# A nanobody against the KfrB domain: design review

One leucine stands out on this target, a greasy side chain on a strand that three binder loops share. The target is a KfrB domain-containing protein from *Neisseria gonorrhoeae*, and the binder is a nanobody. Every structure and every binding verdict here was computed; nothing was measured.

Target sequence: MEAEKQRVLVLNKQHLFETEKDGKWITQAVKPAPANMKPGIYLLHTAKSPQDSVRYEGQIVFQNDSYVYQKTRQSIVTYPCPLSAPVPSVGEVV

Starting nanobody: QVQLVESGGGLVQAGGSLRLSCAVSGRISSNLIVGWFRQAPGKEREFVAGILWDADYSYVADSAKGRFTISRDNAKNSVYLQMDSLKPEDTALYYCAAVDFRDSLDTTKASVYDYWGQGTQVTVSS

Predicted structure:
Amino acid sequence: MEAEKQRVLVLNKQHLFETEKDGKWITQAVKPAPANMKPGIYLLHTAKSPQDSVRYEGQIVFQNDSYVYQKTRQSIVTYPCPLSAPVPSVGEVV
Amino acid sequence: QVQLVESGGGLVQAGGSLRLSCAVSGRISSNLIVGWFRQAPGKEREFVAGILWDADYSYVADSAKGRFTISRDNAKNSVYLQMDSLKPEDTALYYCAAVDFRDSLDTTKASVYDYWGQGTQVTVSS
């Protein structure tokens, strides 16, 4: 079984979380997009784990109960939600 | 290449309904946006509604909210604009348009769309 692809679309001021099935994208959730998120495509399944001792700066583009996804200049990094600190909000630049 | 052909325009009394169709052919990508625009004489093209070809998401301009619905039938390669409660100010040449969605596109702007149909006239009498 191949891994399911996941993405966020930002269009029409909306934040769409989508999963891919059988060659088609299925919208799983729609929320208002933060005003500071530009329209575009964020391929969450391409996210990489952060390297030790590297500070990453960029916009939070998605989060779920377990993970946060952050867009840096060239890539998306994903890391577990902080246990002892507030989870950053989608749209926040950290 | 994407080709678009509109149909379903015509004359209707205020308060009436019309359904426009847009036949889509050619190479259809998974990120295709199909939109409806309209142009009244002396005015610029105005966004009416848009739909993702391969996703369950559509959106409608404020001026048409509650009155117009956009839908698709991928088996027939068609997009539809259902227009209810029509008003004389809805009179315009209606265009179907398409673009592959990508970063930084505002899909409510006619200038970002690469493919256009020839238009179908909708005239709403008072």
């Amino acid at each position: 079984m191949e891994a399911e692809k996941q993405r966020v679309l930002v269009l029409n001021k909306q934040h769409l979380f989508e999963t891919e099935k059988d060659g088609k994208w299925i919208t799983q959730a729609v929320k208002p997009a933060p005003a500071n998120m530009k329209p575009g495509i964020y391929l969450l399944h391409t996210a990489k784990s952060p390297q030790d001792s590297v500070r990453y700066e960029g916009q939070i583009v998605f989060q779920n109960d377990s993970y946060v996804y952050q867009k840096t200049r060239q890539s998306i990094v994903t890391y577990p939600c902080p246990l002892s600190a507030p989870v950053p909000s989608v749209g926040e630049v950290v | 290449q994407v080709q678009l052909v509109e149909s379903g325009g015509g004359l209707v009394q205020a308060g009436g309904s019309l359904r426009l169709s847009c036949a889509v052919s050619g190479r259809i990508s998974s990120n295709l946006i199909v939109g409806w625009f309209r142009q009244a004489p002396g005015k610029e093209r105005e966004f009416v509604a848009g739909i993702l070809w391969d996703a369950d998401y559509s959106y409608v301009a404020d001026s048409a909210k509650g009155r117009f619905t956009i839908s698709r039938d991928n088996a027939k390669n068609s997009v539809y604009l259902q227009m209810d409660s029509l008003k004389p100010e809805d009179t315009a040449l209606y265009y179907c348009a398409a673009v592959d969605f990508r970063d930084s596109l505002d899909t409510t702007k006619a200038s970002v769309y690469d493919y256009w149909g020839q238009g179908t006239q909708v005239t709403v009498s008072s």

Numbering runs sequentially along each chain. The leucine is the target's L11. In the starting model, the binder's L52, Y57 and Y59 (all CDR2) and F101 (CDR3) packed against it. Around that greasy center sat polar contacts: the binder's N31 (CDR1) hydrogen-bonded to the target's R7, and D103 (CDR3) to the backbone of its I41. The backbones of the binder's D54 and S104 paired with those of the target's W25 and P39.

## 1. S30D and Y57W

The S30D, Y57W variant was predicted to bind the target worse, so the working design stayed as it was. In CDR1, S30 had no steady target contact. In CDR2, Y57 lay against the target's L11, Q14, L16 and V30. The variant could not be placed reliably, so its new contacts are unknown. Tryptophan's extra bulk may have fitted poorly, but the pairing leaves the cause open.

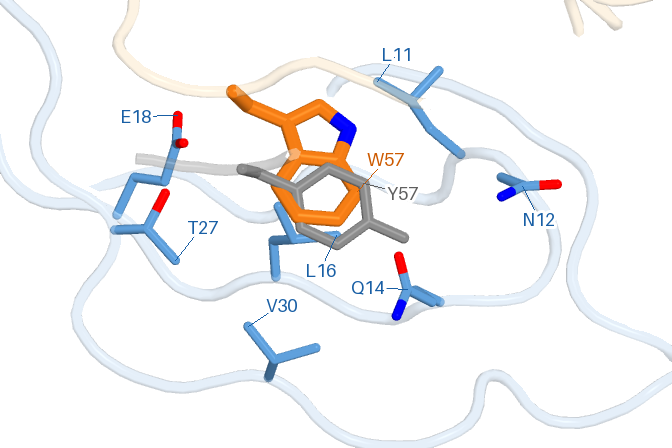
Y57→W near the target's L11, Q14, L16 and V30, with the old side chain gray, the new one orange and target residues blue. Here and below, any dashes link polar atoms that lie close in one sampled model; the text goes by what most predictions agree on, which may be fewer bonds.

## 2. F101M and D103F

Looking at F101→M with D103→F, the predicted binding verdict was unfavorable, and neither edit was kept. Both residues sit in CDR3. F101 had packed on the target's L11, P39, G40 and I41, while D103 touched G40 and hydrogen-bonded to I41's backbone. The replacement contacts were unresolved. One plausible cost was the loss of D103's polar, charged group, though F101 had changed too.

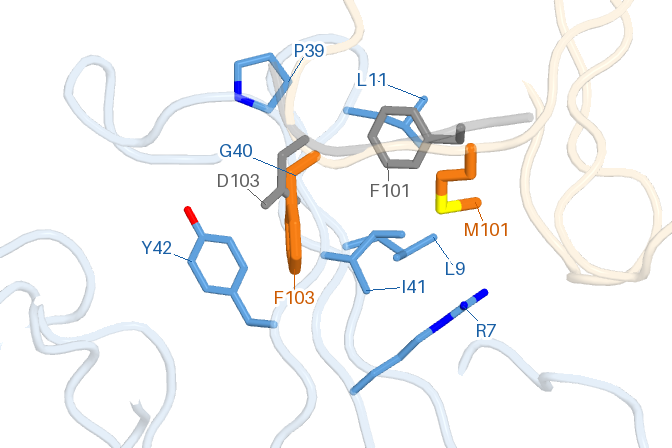
F101→M and D103→F, laid onto the earlier pose, beside the target's L11, P39, G40 and I41.

## 3. N31S and D56S

On this prediction, N31→S with D56→S would make binding weaker; the working design was unchanged. N31, in CDR1, had hydrogen-bonded to the target's R7, whereas D56, in CDR2, only grazed its T27. No trustworthy arrangement emerged for the variant. Serine is shorter than asparagine and may have reached R7 less well, but the two edits cannot be separated.

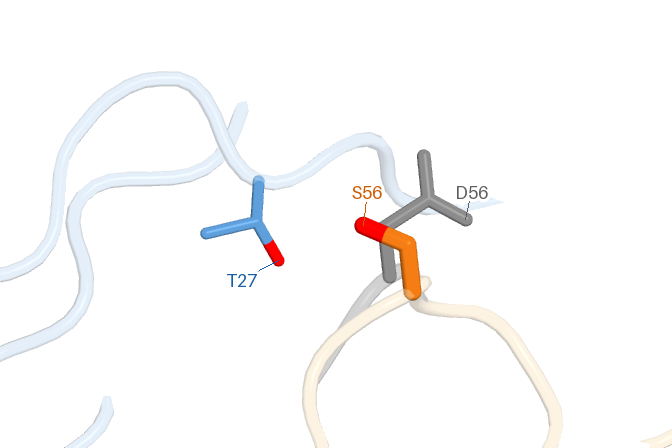
D56→S, laid onto the earlier pose, beside the target's T27.

## 4. I33S and D103S

Following I33→S and D103→S, this binder was predicted to bind the target less tightly, and the edits were dropped. I33, in CDR1, had made slight contact with the target's L11. D103, in CDR3, had its contacts with G40 and I41. The new contacts could not be read with confidence. Serine is less greasy than isoleucine and lacks aspartate's charge, so either swap may have contributed.

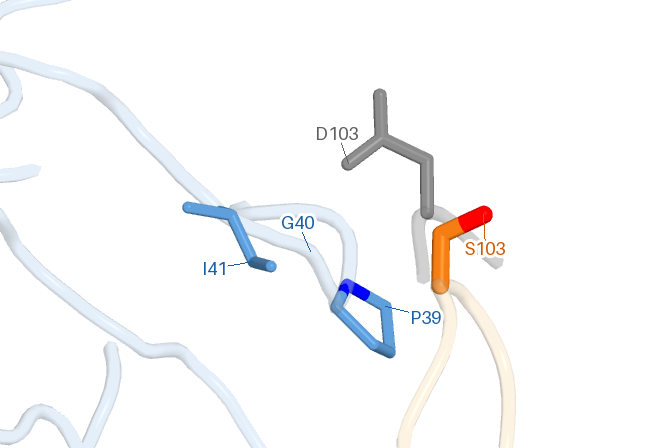
D103→S beside the target's P39, G40 and I41.

## 5. Y57H and D103S

The Y57H, D103S variant was predicted to bind worse and was not carried forward. Y57 had covered the target's L11, Q14, L16 and V30 from CDR2, and D103 had held G40 and I41 from CDR3. How the variant met the target remained unclear. Histidine is more polar than tyrosine, perhaps a drawback over this largely greasy patch, but D103→S may have mattered as well.

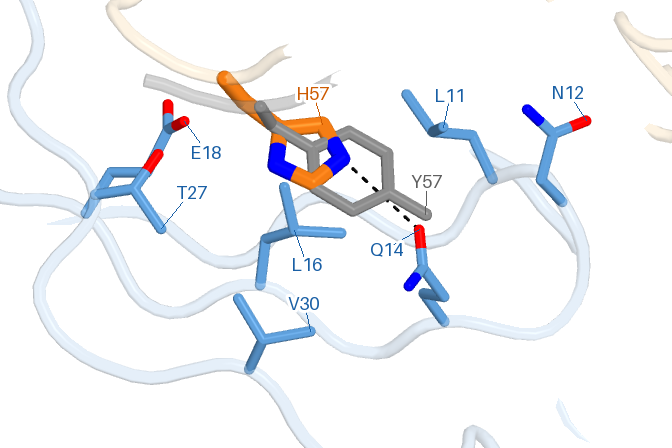
Y57→H beside the target's L11, Q14, L16 and V30.

## 6. N31S and Y59V

Looking at N31→S with Y59→V, the predicted verdict was again unfavorable, leaving the working design in place. The CDR1 residue N31 had its hydrogen bond to the target's R7; the CDR2 residue Y59 packed on L11 and N12. The model gave no dependable view of what replaced them. Valine is smaller than tyrosine and may have covered less of the target, with N31→S a possible second cost.

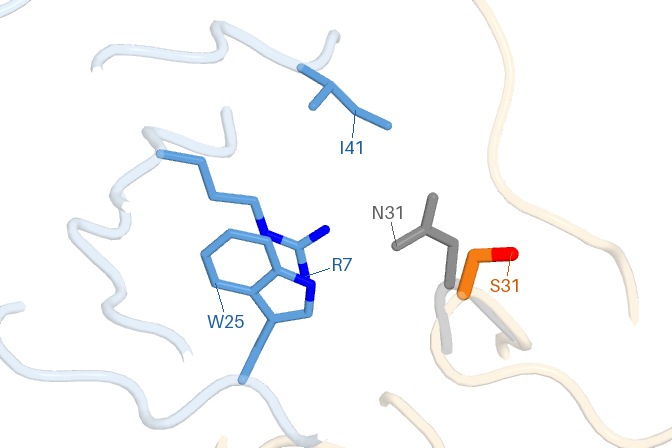
N31→S, laid onto the earlier pose, beside the target's R7, W25 and I41.

## 7. Y57W and S104R

On this prediction, Y57→W with S104→R would make binding weaker, and both were set aside. Y57 had its CDR2 packing on L11, Q14, L16 and V30 of the target. In CDR3, S104 bonded backbone to backbone with the target's P39. Neither new contact set was resolved. Both replacements are larger, so crowding is possible, but no single edit can be blamed.

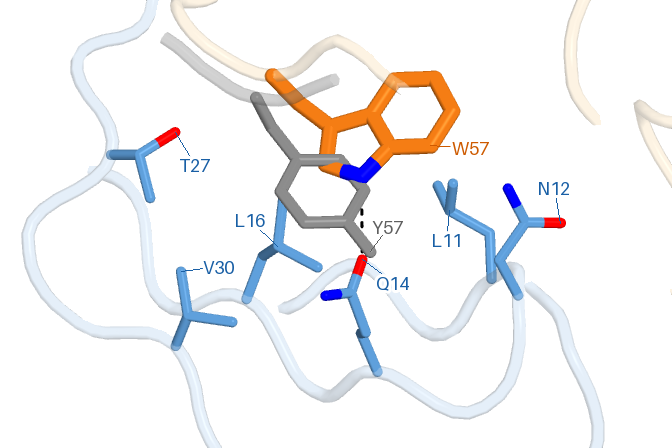
Y57→W beside the target's L11, N12, Q14, L16, T27 and V30.

## 8. D56E and F101Y

Following D56→E and F101→Y, the binder was predicted to bind less tightly, so neither edit advanced. D56 had only brushed the target's T27 from CDR2, while F101 packed from CDR3 on L11, P39, G40 and I41. The variant's pose was too uncertain to interpret. Tyrosine's added polar group may have suited F101's greasy surroundings poorly, though D56→E could also have contributed.

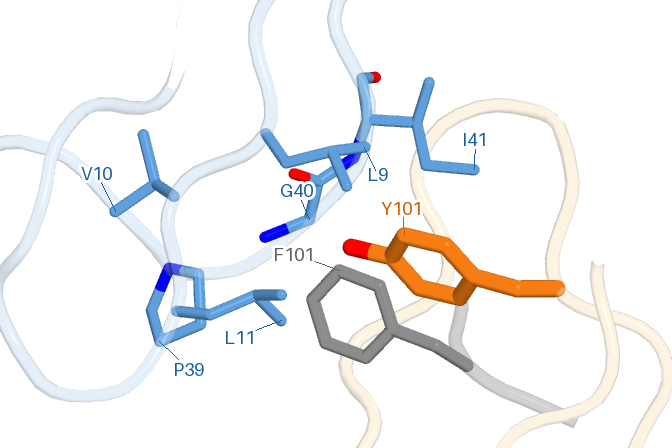
F101→Y beside the target's L9, L11, P39, G40 and I41.

## 9. S104G

The S104G variant was predicted to bind the target better and became the working design. This CDR3 residue had paired with the target's P39 through its backbone, and the glycine kept that bond. The listed contacts therefore do not explain the gain; they show only that the serine side chain was not needed for this interaction.

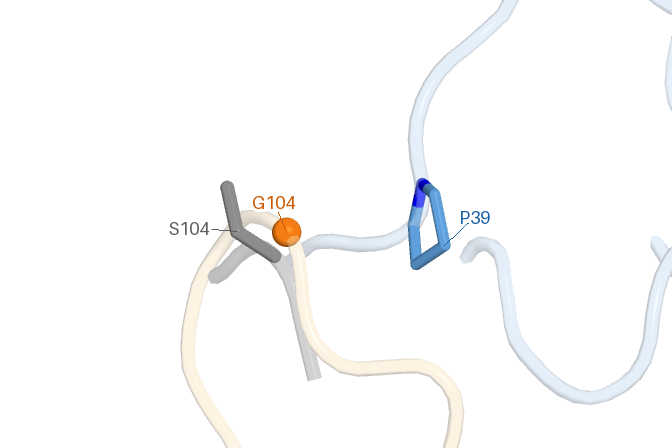
S104→G beside the target's P39.

## 10. N31K

Looking at N31→K, the predicted binding verdict was unfavorable, and N31 was retained. In the working design, this CDR1 residue hydrogen-bonded to the target's R7 and packed on I41. Lysine kept the I41 contact but lost the bond to R7. Placing a positive charge near the target's arginine was a likely cost, even though the binder's Y57 gained a hydrogen bond to Q14.

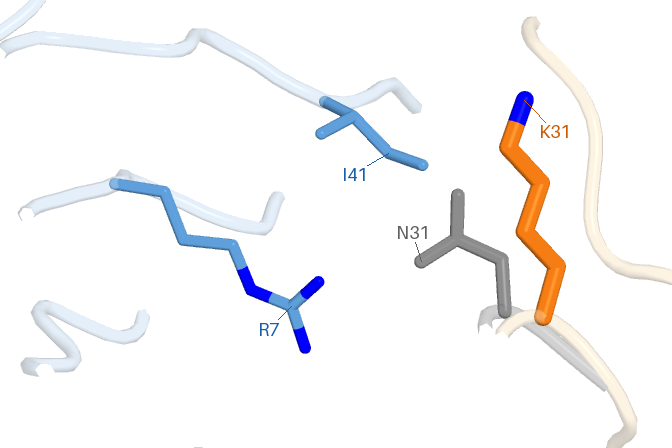
N31→K beside the target's R7 and I41.

## 11. A55K

On this prediction, A55→K would make binding weaker, so the alanine stayed. From CDR2, A55 had made only slight contact with the target's R7, E18 and W25. Lysine formed a salt bridge with E18 but also brought its positive charge close to R7. That repulsion may have outweighed the new attraction.

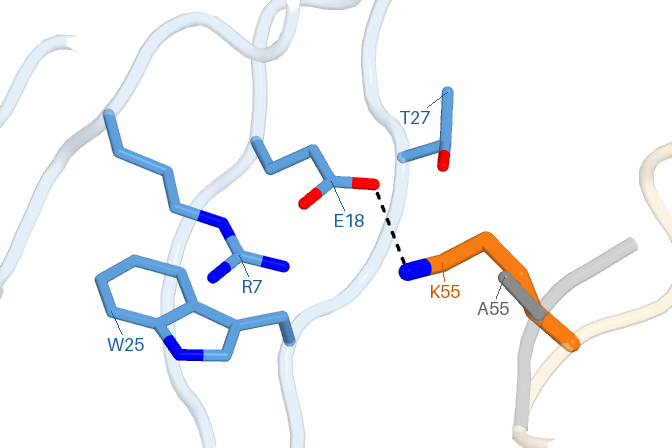
A55→K beside the target's R7, E18, W25 and T27, with the old binder laid onto the new pose.

## 12. F101V

Following F101→V, the binder was predicted to bind far less tightly, and the phenylalanine was kept. F101 had packed from CDR3 on the target's L11, P39, G40 and I41. No reliable pose showed what valine did there. Valine is greasy too, but smaller and not aromatic, so lost coverage is the likeliest reason. Here the edit stood alone, making the large predicted penalty attributable to it.

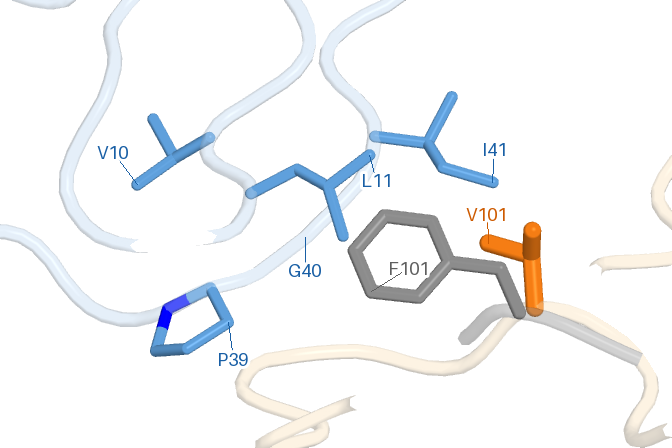
F101→V, laid onto the earlier pose, beside the target's L11, P39, G40 and I41.

## 13. A55S and Y57F

The A55S, Y57F variant was predicted to bind better and became the working design. Both edits lie in CDR2. A55 had only skimmed R7, E18 and W25 of the target; S55 hydrogen-bonded to E18. Y57 had packed on L11 and L16, and F57 also covered Q14 and V30. A small polar group beside E18 and a greasier ring both suit their surroundings, but their shares of the gain are unknown.

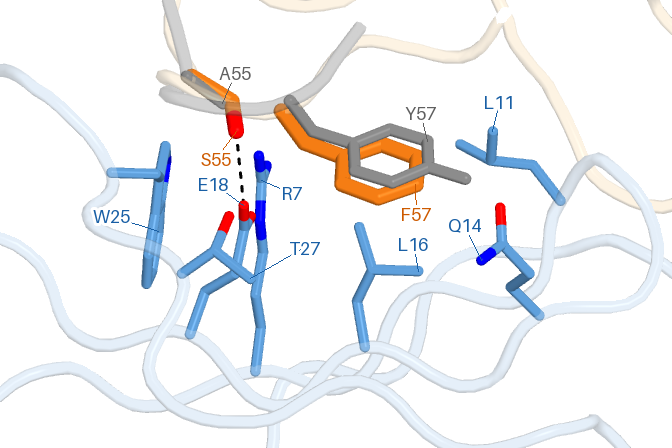
A55→S and Y57→F beside the target's L11, Q14, L16 and E18.

## 14. L105K

Looking at L105→K, the predicted binding verdict was neutral, and the working design kept its leucine. This CDR3 residue lay at the margin, with only faint contact with the target's P39 before and after. With so little contact to alter, the change from greasy to charged probably had little to act on.

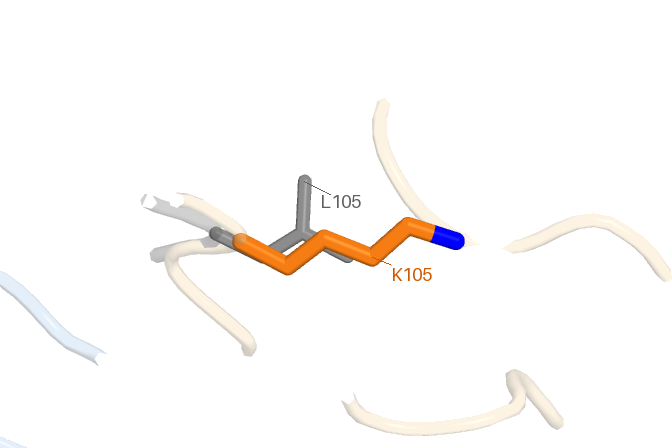
L105→K, with no target residue close enough to be drawn.

## 15. S55R and D103Y

On this prediction, S55→R with D103→Y would make binding much weaker, so both were rejected. S55 had hydrogen-bonded to the target's E18 from CDR2; D103 had packed on G40 and bonded to I41's backbone from CDR3. The variant's own contacts were not established. Arginine could have repelled the nearby R7, but the change at D103 prevents a clean attribution.

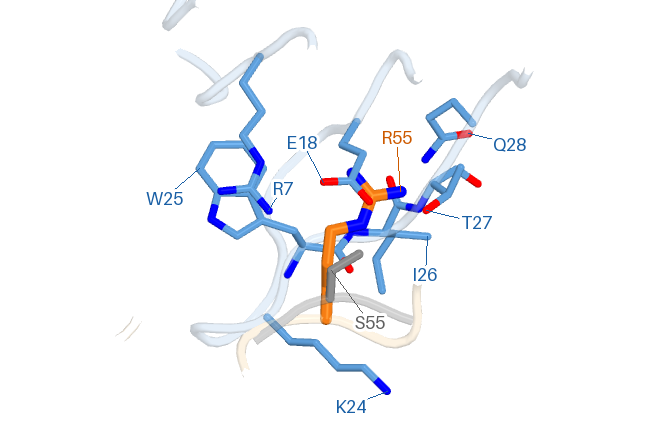
S55→R, laid onto the earlier pose, beside the target's R7, E18, W25 and T27.

## 16. N31E and D103M

Following N31→E and D103→M, the binder was predicted to bind more tightly, and this became the working design. N31, in CDR1, had made light contact with R7 and I41 of the target; E31 packed on I41. In CDR3, D103 gave up its contacts with G40 and I41's backbone, while M103 packed on K38, G40 and Y42. Elsewhere, the binder's D54 gained a salt bridge with R7 and packing on W25, and F101 reached L9, though F57 lost V30. The wider packing may explain the gain, but not which edit earned it.

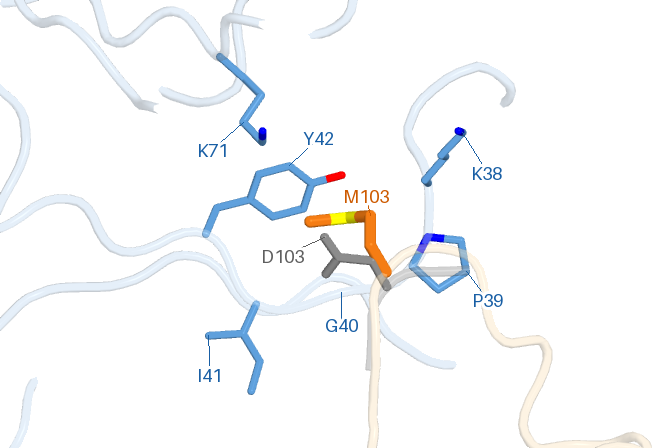
D103→M beside the target's K38, G40 and Y42.

## The resulting design

The variant from section 16 was the overall best, predicted to bind far better than the starting nanobody. Confidence in its modeled interface was moderate.

Final nanobody: QVQLVESGGGLVQAGGSLRLSCAVSGRISSELIVGWFRQAPGKEREFVAGILWDSDFSYVADSAKGRFTISRDNAKNSVYLQMDSLKPEDTALYYCAAVDFRMGLDTTKASVYDYWGQGTQVTVSS

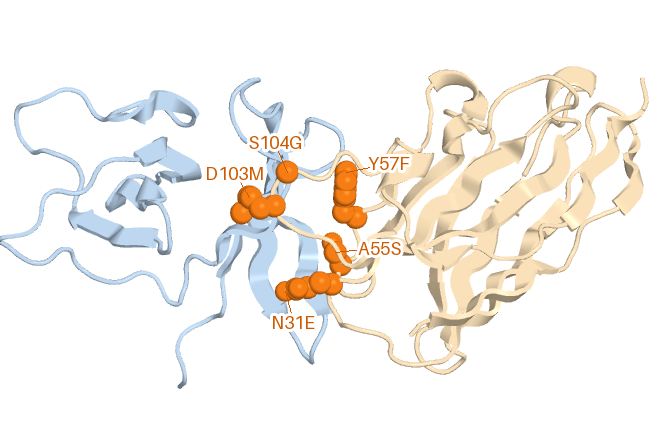
The whole final complex, with the target pale blue, the binder pale orange and side chains changed from the start shown as orange spheres.

## What this target wants from a binder

The predictions favor a greasy center over the target's L11, framed by well-placed polar contacts. F101 is the clearest anchor: valine alone was far worse, and methionine and tyrosine failed in pairs. At 57, they favor phenylalanine, though its gain came alongside A55→S; tryptophan and histidine appeared only in losing pairs. Keeping Y59 is prudent, since valine there was tested only with N31→S.

Near the target's R7 and E18, the predictions favor a small polar residue at 55 and caution against positive charge: lysine lost alone, arginine in a pair. At 31, lysine also lost alone, whereas glutamate belonged to a winning pair. D54 is worth keeping for its contacts with R7 and W25, although it was never varied.

At 103, methionine is favored with N31→E, while serine, phenylalanine and tyrosine all fell in pairs, so greasiness alone is no guarantee. Glycine at 104 is the best-supported single change, preserving the backbone link to P39. Position 105 seems tolerant of lysine and offers little leverage. D56 is best left alone for now, as both its replacements were tested only in losing pairs.